A nanobody against shikimate kinase

The target is shikimate kinase from Flavobacteriia: MKKIVLVGYMGSGKSHIGQLLSKMLHLHYLDLDDVIENHENKSIKNIFETQGEIYFRKIEHQILNELMQNANDMVLSLGGGTPCYYDNYHWLENPKIQSIYLEASVATLFERLQTQKAKRPILAPLSDDEMSSFIAKHLFERNEFYRKSQHIVSVNQKTPEQIVQEILLLLA

The starting nanobody, numbered sequentially rather than by an antibody scheme: QVQLVESGGGLVQVGGSLRLSCVVSGSFSPIAWMGWYRQAPGKRREMVADIDSGFVTEYAGSVKGRFTISRDNAKKTSYLQMNNVKPEDTGVYYCRLSDKREYWGQGTQVTVSS

Computed backbone of the complex, before any changes:
Amino acid sequence: MKKIVLVGYMGSGKSHIGQLLSKMLHLHYLDLDDVIENHENKSIKNIFETQGEIYFRKIEHQILNELMQNANDMVLSLGGGTPCYYDNYHWLENPKIQSIYLEASVATLFERLQTQKAKRPILAPLSDDEMSSFIAKHLFERNEFYRKSQHIVSVNQKTPEQIVQEILLLLA
Amino acid sequence: QVQLVESGGGLVQVGGSLRLSCVVSGSFSPIAWMGWYRQAPGKRREMVADIDSGFVTEYAGSVKGRFTISRDNAKKTSYLQMNNVKPEDTGVYYCRLSDKREYWGQGTQVTVSS
């Protein structure tokens, strides 16, 4: 049984890399946020606005546990915050799970997120200096959870194809 | 106990259409995967269509563009719409559900005649 879990900060490329990797491995690709939205029949934004963050993190934890215990193999990307809540990080340490941290520098994240700043409420009101400082602090707070992953793959100055090939070698 | 009951199988003419249904009873995860498999005489059971926890669908190459899987969580039902059927589509069609365990229906016969 093979479950491959991708973690990383927003802008690290989890979705794109996950989709490419799943095609190469002939596995379904799932995004945890999409599964949550389908389950709740609401967007993540709407869940936060109507039911709050505590509710969201609770349902996120429950759905993650169900996916990790599912009989099917898959490539699953987690939300950037997912590993940091409850005991969700223990799945990254589980020897039956192939967890991969897609590690990006603050510079790489800043560059990638600038083009999507307006679409991300946590970033939208920030100046460039504020955004860089926010990313650095936020990543620092989350990094200990991401680094519980079994594999750490840098995405800096690499193409998606190079990253996928590196992952495939690690999983062989 | 989780039980899967297929219906809608039968005889259909080449180029025709048929809709299979799978009603699931019992307690199962709402994010379970659902799927349809088939087995022709003398062959192994093969995947026809899957719909995963994110409602993303996947199809065998031989049915892509002709068959559509869908699910209705309120009715605990998955559907396989079979359009433009071919003789090669003849076989026993099995419904699959997967959460912590894997569950199969009894199968329903589909026979494509000219």
């Amino acid at each position: 049984m093979k479950k491959i879990v991708l973690v990383g900060y927003m802008g690290s490329g989890k979705s794109h890399i996950g989709q490419l990797l799943s095609k190469m491995l002939h596995l379904h690709y799932l995004d945890l946020d999409d599964v949550i939205e389908n389950h709740e029949n609401k967007s993540i934004k709407n869940i936060f606005e109507t039911q709050g963050e505590i509710y969201f993190r609770k349902i996120e934890h429950q759905i993650l546990n169900e996916l990790m215990q599912n009989a099917n193999d898959m490539v699953l990307s987690l939300g950037g915050g997912t590993p940091c809540y409850y005991d969700n990080y223990h799945w990254l340490e589980n020897p039956k799970i192939q967890s991969i941290y897609l590690e990006a520098s603050v510079a790489t994240l800043f560059e990638r997120l600038q083009t999507q700043k307006a679409k991300r409420p946590i970033l939208a009101p920030l100046s460039d200096d504020e955004m860089s400082s926010f990313i650095a602090k936020h990543l620092f707070e989350r990094n200990e959870f991401y680094r519980k992953s079994q594999h750490i793959v840098s995405v800096n100055q690499k193409t998606p194809e190079q990253i996928v090939q590196e992952i495939l070698l690690l999983l062989a | 106990q989780v039980q899967l009951v297929e219906s809608g199988g039968g005889l259909v003419q080449v180029g025709g259409s048929l809709r299979l249904s799978c009603v699931v009873s019992g307690s199962f995860s709402p994010i379970a995967w659902m799927g349809w498999y088939r087995q022709a005489p003398g062959k192994r059971r093969e995947m026809v269509a899957d719909i995963d926890s994110g409602f993303v669908t996947e199809y065998a190459g031989s049915v892509k563009g002709r068959f559509t899987i869908s699910r209705d969580n309120a009715k605990k039902t998955s559907y396989l719409q079979m359009n433009n059927v071919k003789p090669e589509d003849t076989g026993v069609y099995y419904c699959r559900l997967s959460d912590k365990r894997e569950y199969w229906g009894q199968g329903t016969q589909v026979t494509v005649s000219s």

All structures and changes in binding described here are computational predictions, not measurements.

Relative to the starting design, K100R seems to leave complex formation essentially unaffected in the model. In CDR3, lysine and arginine both lie against the target's helical Q69 and hydrogen-bond to it. Either long, basic side chain can evidently serve this amide, and the starting design remains the incumbent.

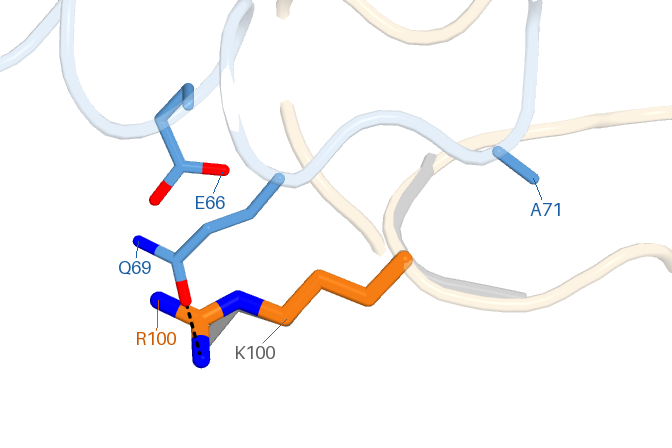
K100R beside target E66, Q69 and A71, with the old side chain gray, the new one orange and target residues blue. The close-ups each come from a single predicted structure, whose polar contacts are dashed; some don't hold up in repeat predictions, and the text doesn't count them.

With E58Y introduced, predicted affinity rises sharply. The CDR2 glutamate merely rests against target H28. Tyrosine keeps that contact and adds a hydrogen bond to the backbone of target Y29, in a strand. A ring that suits the histidine while holding a hydroxyl near the main chain probably explains the gain, which comes despite binder I31 losing target I63. This variant becomes the incumbent.

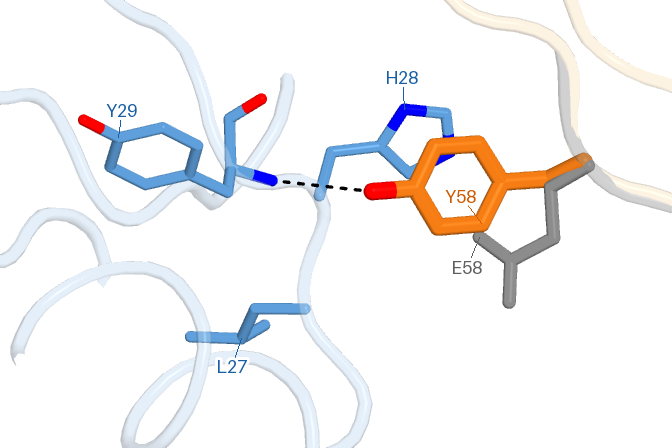
E58Y with target L27, H28 and Y29.

After Y58N+K100T, modelled binding moves steeply downward, and no reliable pose emerges. Asparagine lacks the ring and reach that the tyrosine uses at target H28 and Y29. Since K100 only grazes target Q69 and A71 in the incumbent, the tyrosine is the likelier loss, though the two substitutions are not separated.

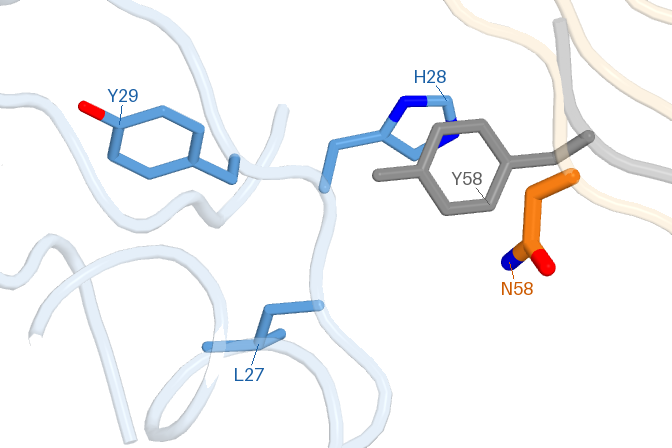
Y58N with target L27, H28 and Y29.

W33Q makes predicted binding much weaker. The CDR1 tryptophan spreads across target H28, L30, N72 and M74, whereas the glutamine variant cannot be placed with confidence. A flexible amide is presumably a poor replacement for a broad ring on this partly nonpolar patch.

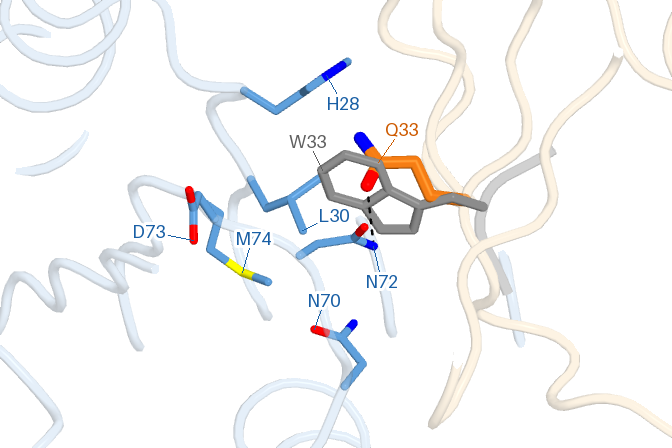
W33Q with target H28, L30, N70, N72, D73 and M74.

S53F+S98T is a large loss for computed binding. In CDR2, phenylalanine extends the serine's contact with target V35 to L30 and N38. In CDR3, threonine gives up the serine's hydrogen bond to target N72, instead lying against A71 and N72 and bonding to N70 through its backbone. Meanwhile binder I31 loses target H39, D52 loses target L30, and G54 loses its bond to target N38. The added bulk may displace neighbours that were already well seated.

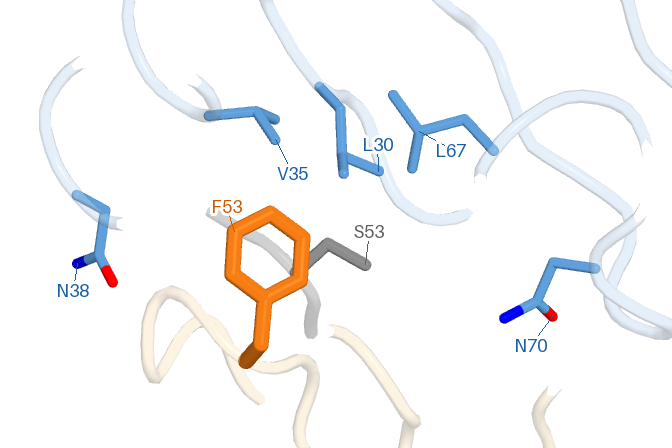
S53F with target L30, V35, N38, L67 and N70.

The modelled interaction of the R96N+D99S variant loses much of the incumbent's strength. Both positions lie in CDR3. Serine preserves the main-chain hydrogen bond between position 99 and target A71, but asparagine, far shorter than arginine, loses the bond to target N72 and finds no lasting partner. That is the more visible cause, although the aspartate's charge could also matter. Binder I31 regains target I63 without rescuing the variant.

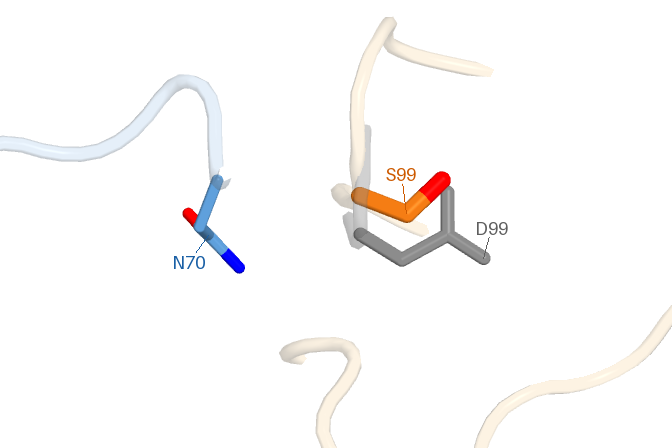
D99S near target N70.

Relative to the incumbent, S53G+Y58F is predicted to disfavor complex formation. Phenylalanine still lies on target H28, but has no hydroxyl to bond to the backbone of Y29. Glycine all but abandons target V35, and binder I31 loses target H39. The result fits a role for the tyrosine hydroxyl without isolating it.

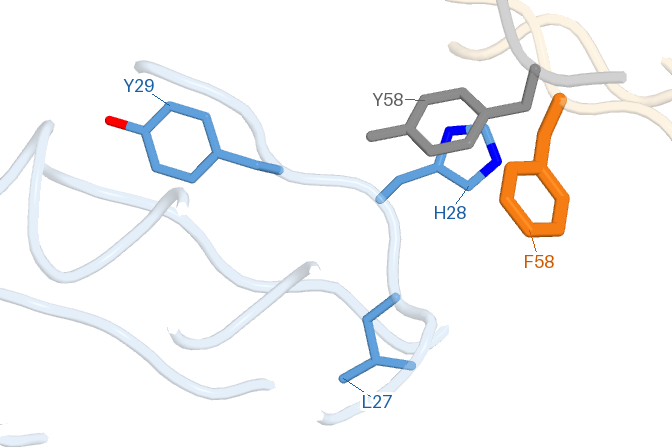
Y58F with target L27, H28 and Y29.

With G54N introduced, computed affinity falls a long way. The CDR2 glycine bonds to target N38 through its backbone. Asparagine looks better connected, touching D34 and V35 on the target helix and bonding to N38 and the V35 backbone, although binder I31 loses target H39. The contacts hardly explain so large a fall. The loop may need a conformation that glycine adopts more easily.

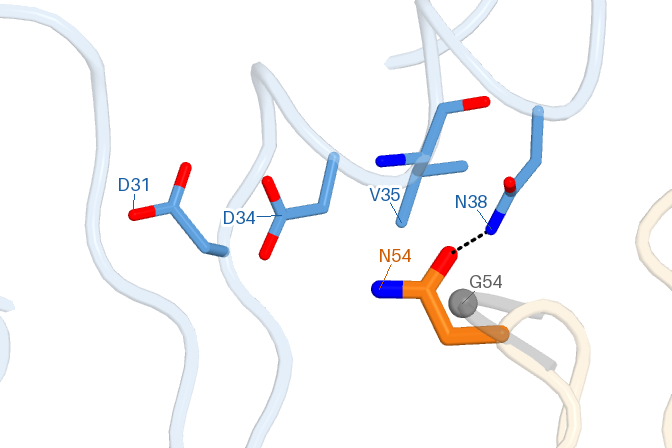
G54N with target D31, D34, V35 and N38.

Per the model, binding after S29T+I31N+S53A moves far downward, with no dependable pose. In the incumbent, CDR1 residue S29 bonds to target E66, its neighbour I31 lies among target V35, H39, E66 and L67, and S53 touches target V35. Putting a polar amide in the isoleucine's partly hydrophobic seat is a plausible cause, but any of the three could contribute.

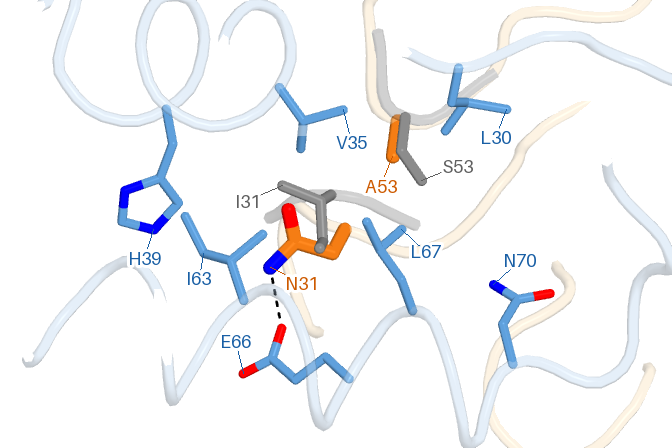
I31N and S53A with target L30, V35, H39, I63, E66, L67 and N70.

I31L+Y58W makes predicted binding considerably weaker. Leucine, branched differently from isoleucine, retains target E66 but loses V35, H39 and L67. Tryptophan covers target H26 and H28 but forfeits the bond to the Y29 backbone. Both substitutions preserve the general character of the side chain, yet both give up specific contacts, so the cost cannot be assigned to either.

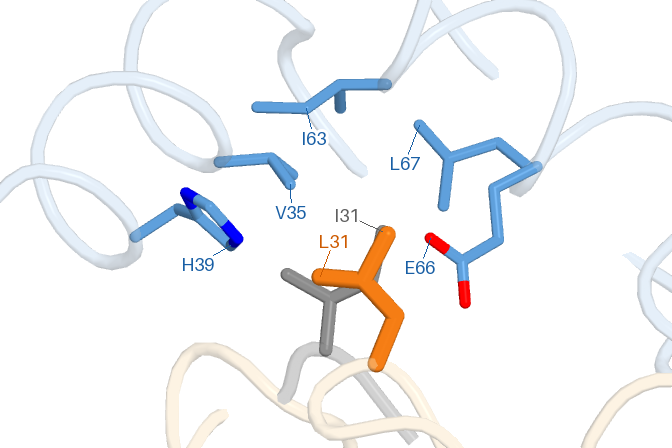
I31L with target V35, H39, I63, E66 and L67.

D50G+S53N+D99E is a heavy loss for modelled binding, and the complex has no trustworthy arrangement. Beforehand, D50 in CDR2 only brushes target H28, S53 touches target V35, and D99 bonds to target A71 through the main chain. These modest side-chain roles do not explain the result, and altered loop shape is only one possibility.

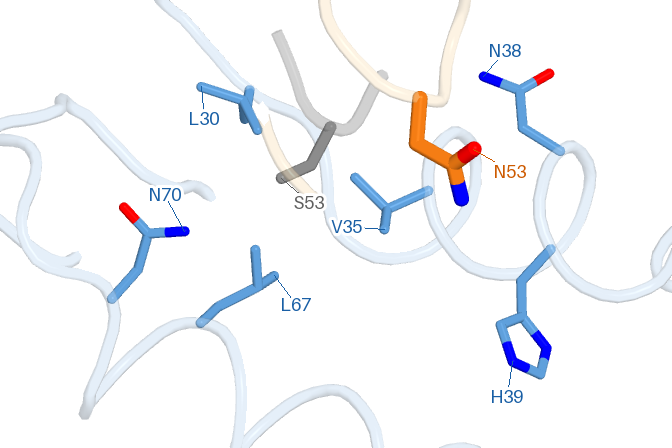
S53N, with the variant laid onto the earlier design's pose, beside target L30, V35, N38, H39, L67 and N70.

The predicted interaction of the D52L+K100R variant gains strength over the incumbent. In CDR2, leucine gives up the aspartate's contact and hydrogen bond with target H28 but stays on L30, a natural partner for a nonpolar side chain. Binder D50 takes over the bond to H28, and F55 gains target V35. Arginine engages and bonds to target Q69, which the lysine was only skimming. The earlier neutrality of K100R points toward the leucine, but that comparison had a different background. Both substitutions are carried forward.

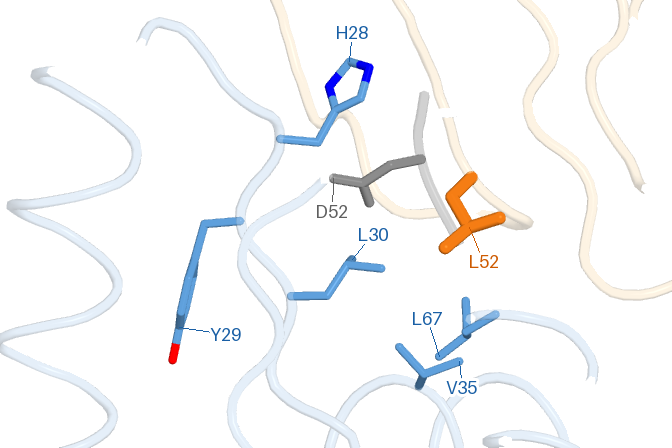
D52L with target H28, Y29, L30, V35 and L67.

Relative to this incumbent, P30S+I31L+W33F is predicted to favor complex formation. Position 30 scarcely reaches target H39 with either side chain. Leucine keeps target E66 and exchanges H39 and L67 for I63. Phenylalanine holds target H28, N70, N72 and M74 while releasing L30 and L67, and binder S98 gains a bond to the backbone of target N72. A smaller ring may let CDR3 settle more closely, though the credit belongs to the set. All three enter the incumbent, including I31L, which had fared poorly alongside Y58W.

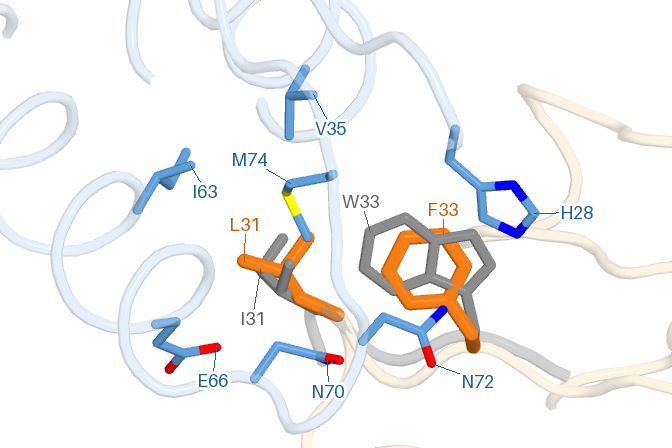
W33F and I31L with target H28, V35, I63, E66, N70, N72 and M74.

With F33H introduced, modelled affinity falls. Histidine retains target N72 and M74 but loses H28 and N70. Binder L52 picks up target H28, while D50 loses its bond to target N72 and R100 no longer rests on target Q69. Together with W33Q, this suggests that the site prefers a substantial, hydrophobic ring to a more polar side chain.

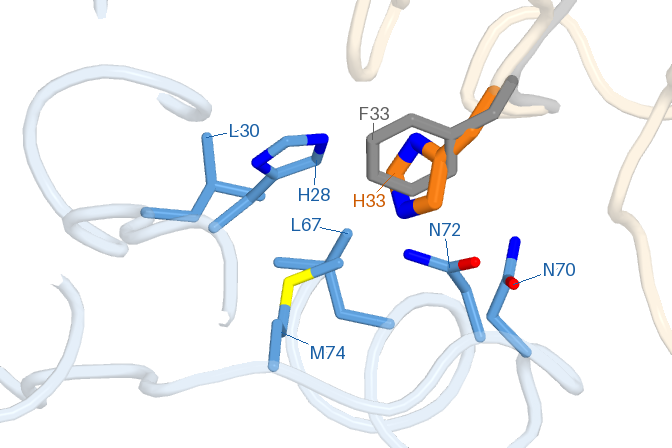
F33H with target H28, L30, L67, N70, N72 and M74.

After F33Y+E102R, computed binding moves sharply downward. Tyrosine keeps target N70, N72 and M74 but loses H28. In CDR3, arginine lies on target A71 and bonds to its backbone, where glutamate hardly made contact. Binder L31, M47 and L52 gain contacts too, but V56 loses target L30 and Y58 loses its bond to the target Y29 backbone. The added hydroxyl or the reversed charge may shift the binder away from these more valuable interactions.

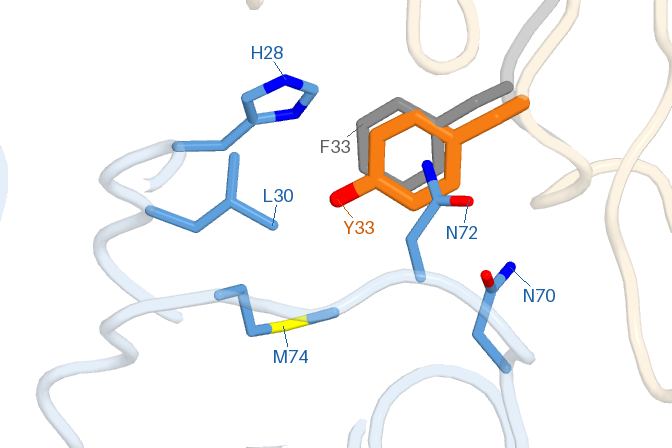
F33Y with target H28, L30, N70, N72 and M74.

S53G+D99N makes predicted binding far weaker. Locally little changes: position 53 still just grazes target N38, and position 99 keeps its main-chain bond to target A71. Farther away, binder S29 loses its bond to target E66, F55 loses target D34, and V56 loses target L30, while L31, F33 and M47 gain contacts. The effect appears indirect, perhaps acting through loop flexibility or the loss of charge.

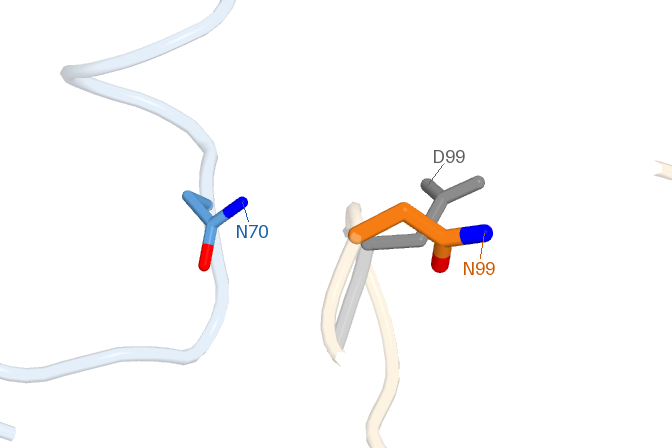
D99N near target N70.

A32F+D50T+S98Q is a major loss for modelled binding and leaves the pose uncertain. In the incumbent, D50 bonds to target H28 and N72, S98 is closely hydrogen-bonded to target N70 and N72, and A32 in CDR1 lightly touches target N70. Replacing both polar partners while adding a bulky ring nearby could break this network or crowd it, and the variant does not distinguish these causes.

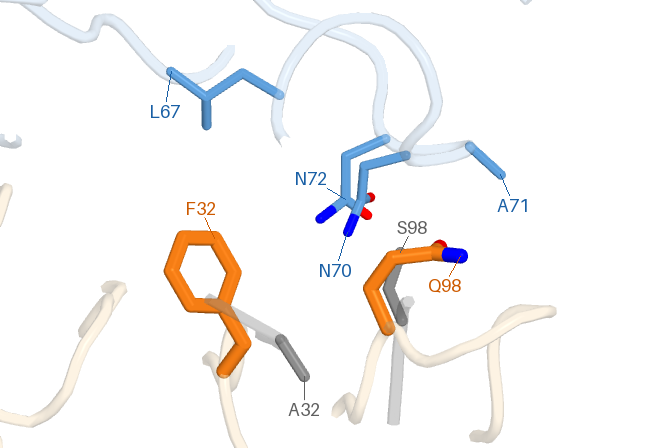
S98Q and A32F with target L67, N70, A71 and N72.

The best design overall carries P30S+I31L+W33F+D52L+E58Y+K100R. It has a confidently modelled interface and is predicted to bind far better than the start: QVQLVESGGGLVQVGGSLRLSCVVSGSFSSLAFMGWYRQAPGKRREMVADILSGFVTYYAGSVKGRFTISRDNAKKTSYLQMNNVKPEDTGVYYCRLSDRREYWGQGTQVTVSS

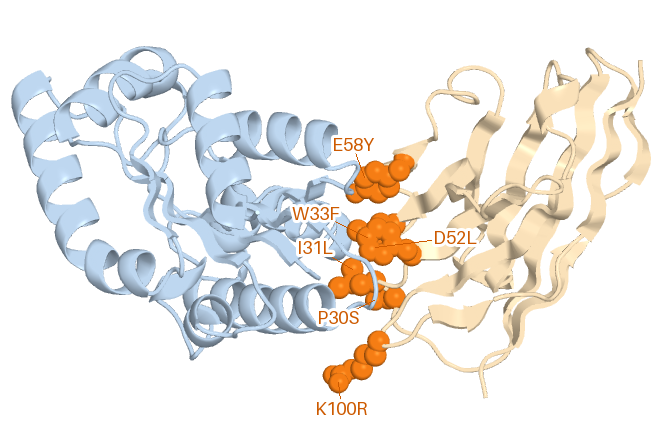
The final complex, with the target pale blue, the binder pale orange and the side chains that differ from the start as orange spheres.

The predictions favor a binder that places rings around target H28 and nonpolar side chains on L30. Tyrosine at binder position 58 is the clearest single gain, covering H28 while bonding to the Y29 backbone. Position 33 suits a hydrophobic ring over target H28, N72 and M74, with phenylalanine in the best design and tryptophan also workable. Binder L52 and V56 cover target L30. On the target's helices, binder F55 lies against D34, V35 and N38, an aliphatic residue at 31 meets I63 and E66, S29 bonds to E66, and a long basic residue at 100 reaches Q69.

The target loop from N70 to N72 is best served, in these models, by precisely placed polar groups: binder D50, which also bonds to target H28, along with R96, S98 and the backbone of D99. The predictions argue most directly against glutamine or histidine at binder position 33 and asparagine in place of G54. They also favor leaving S53 and D99 alone, although these are only ever changed in combination. Bulk or extra hydrogen bonds that come at the expense of established contacts are best avoided, since several variants gain locally yet are predicted to bind worse.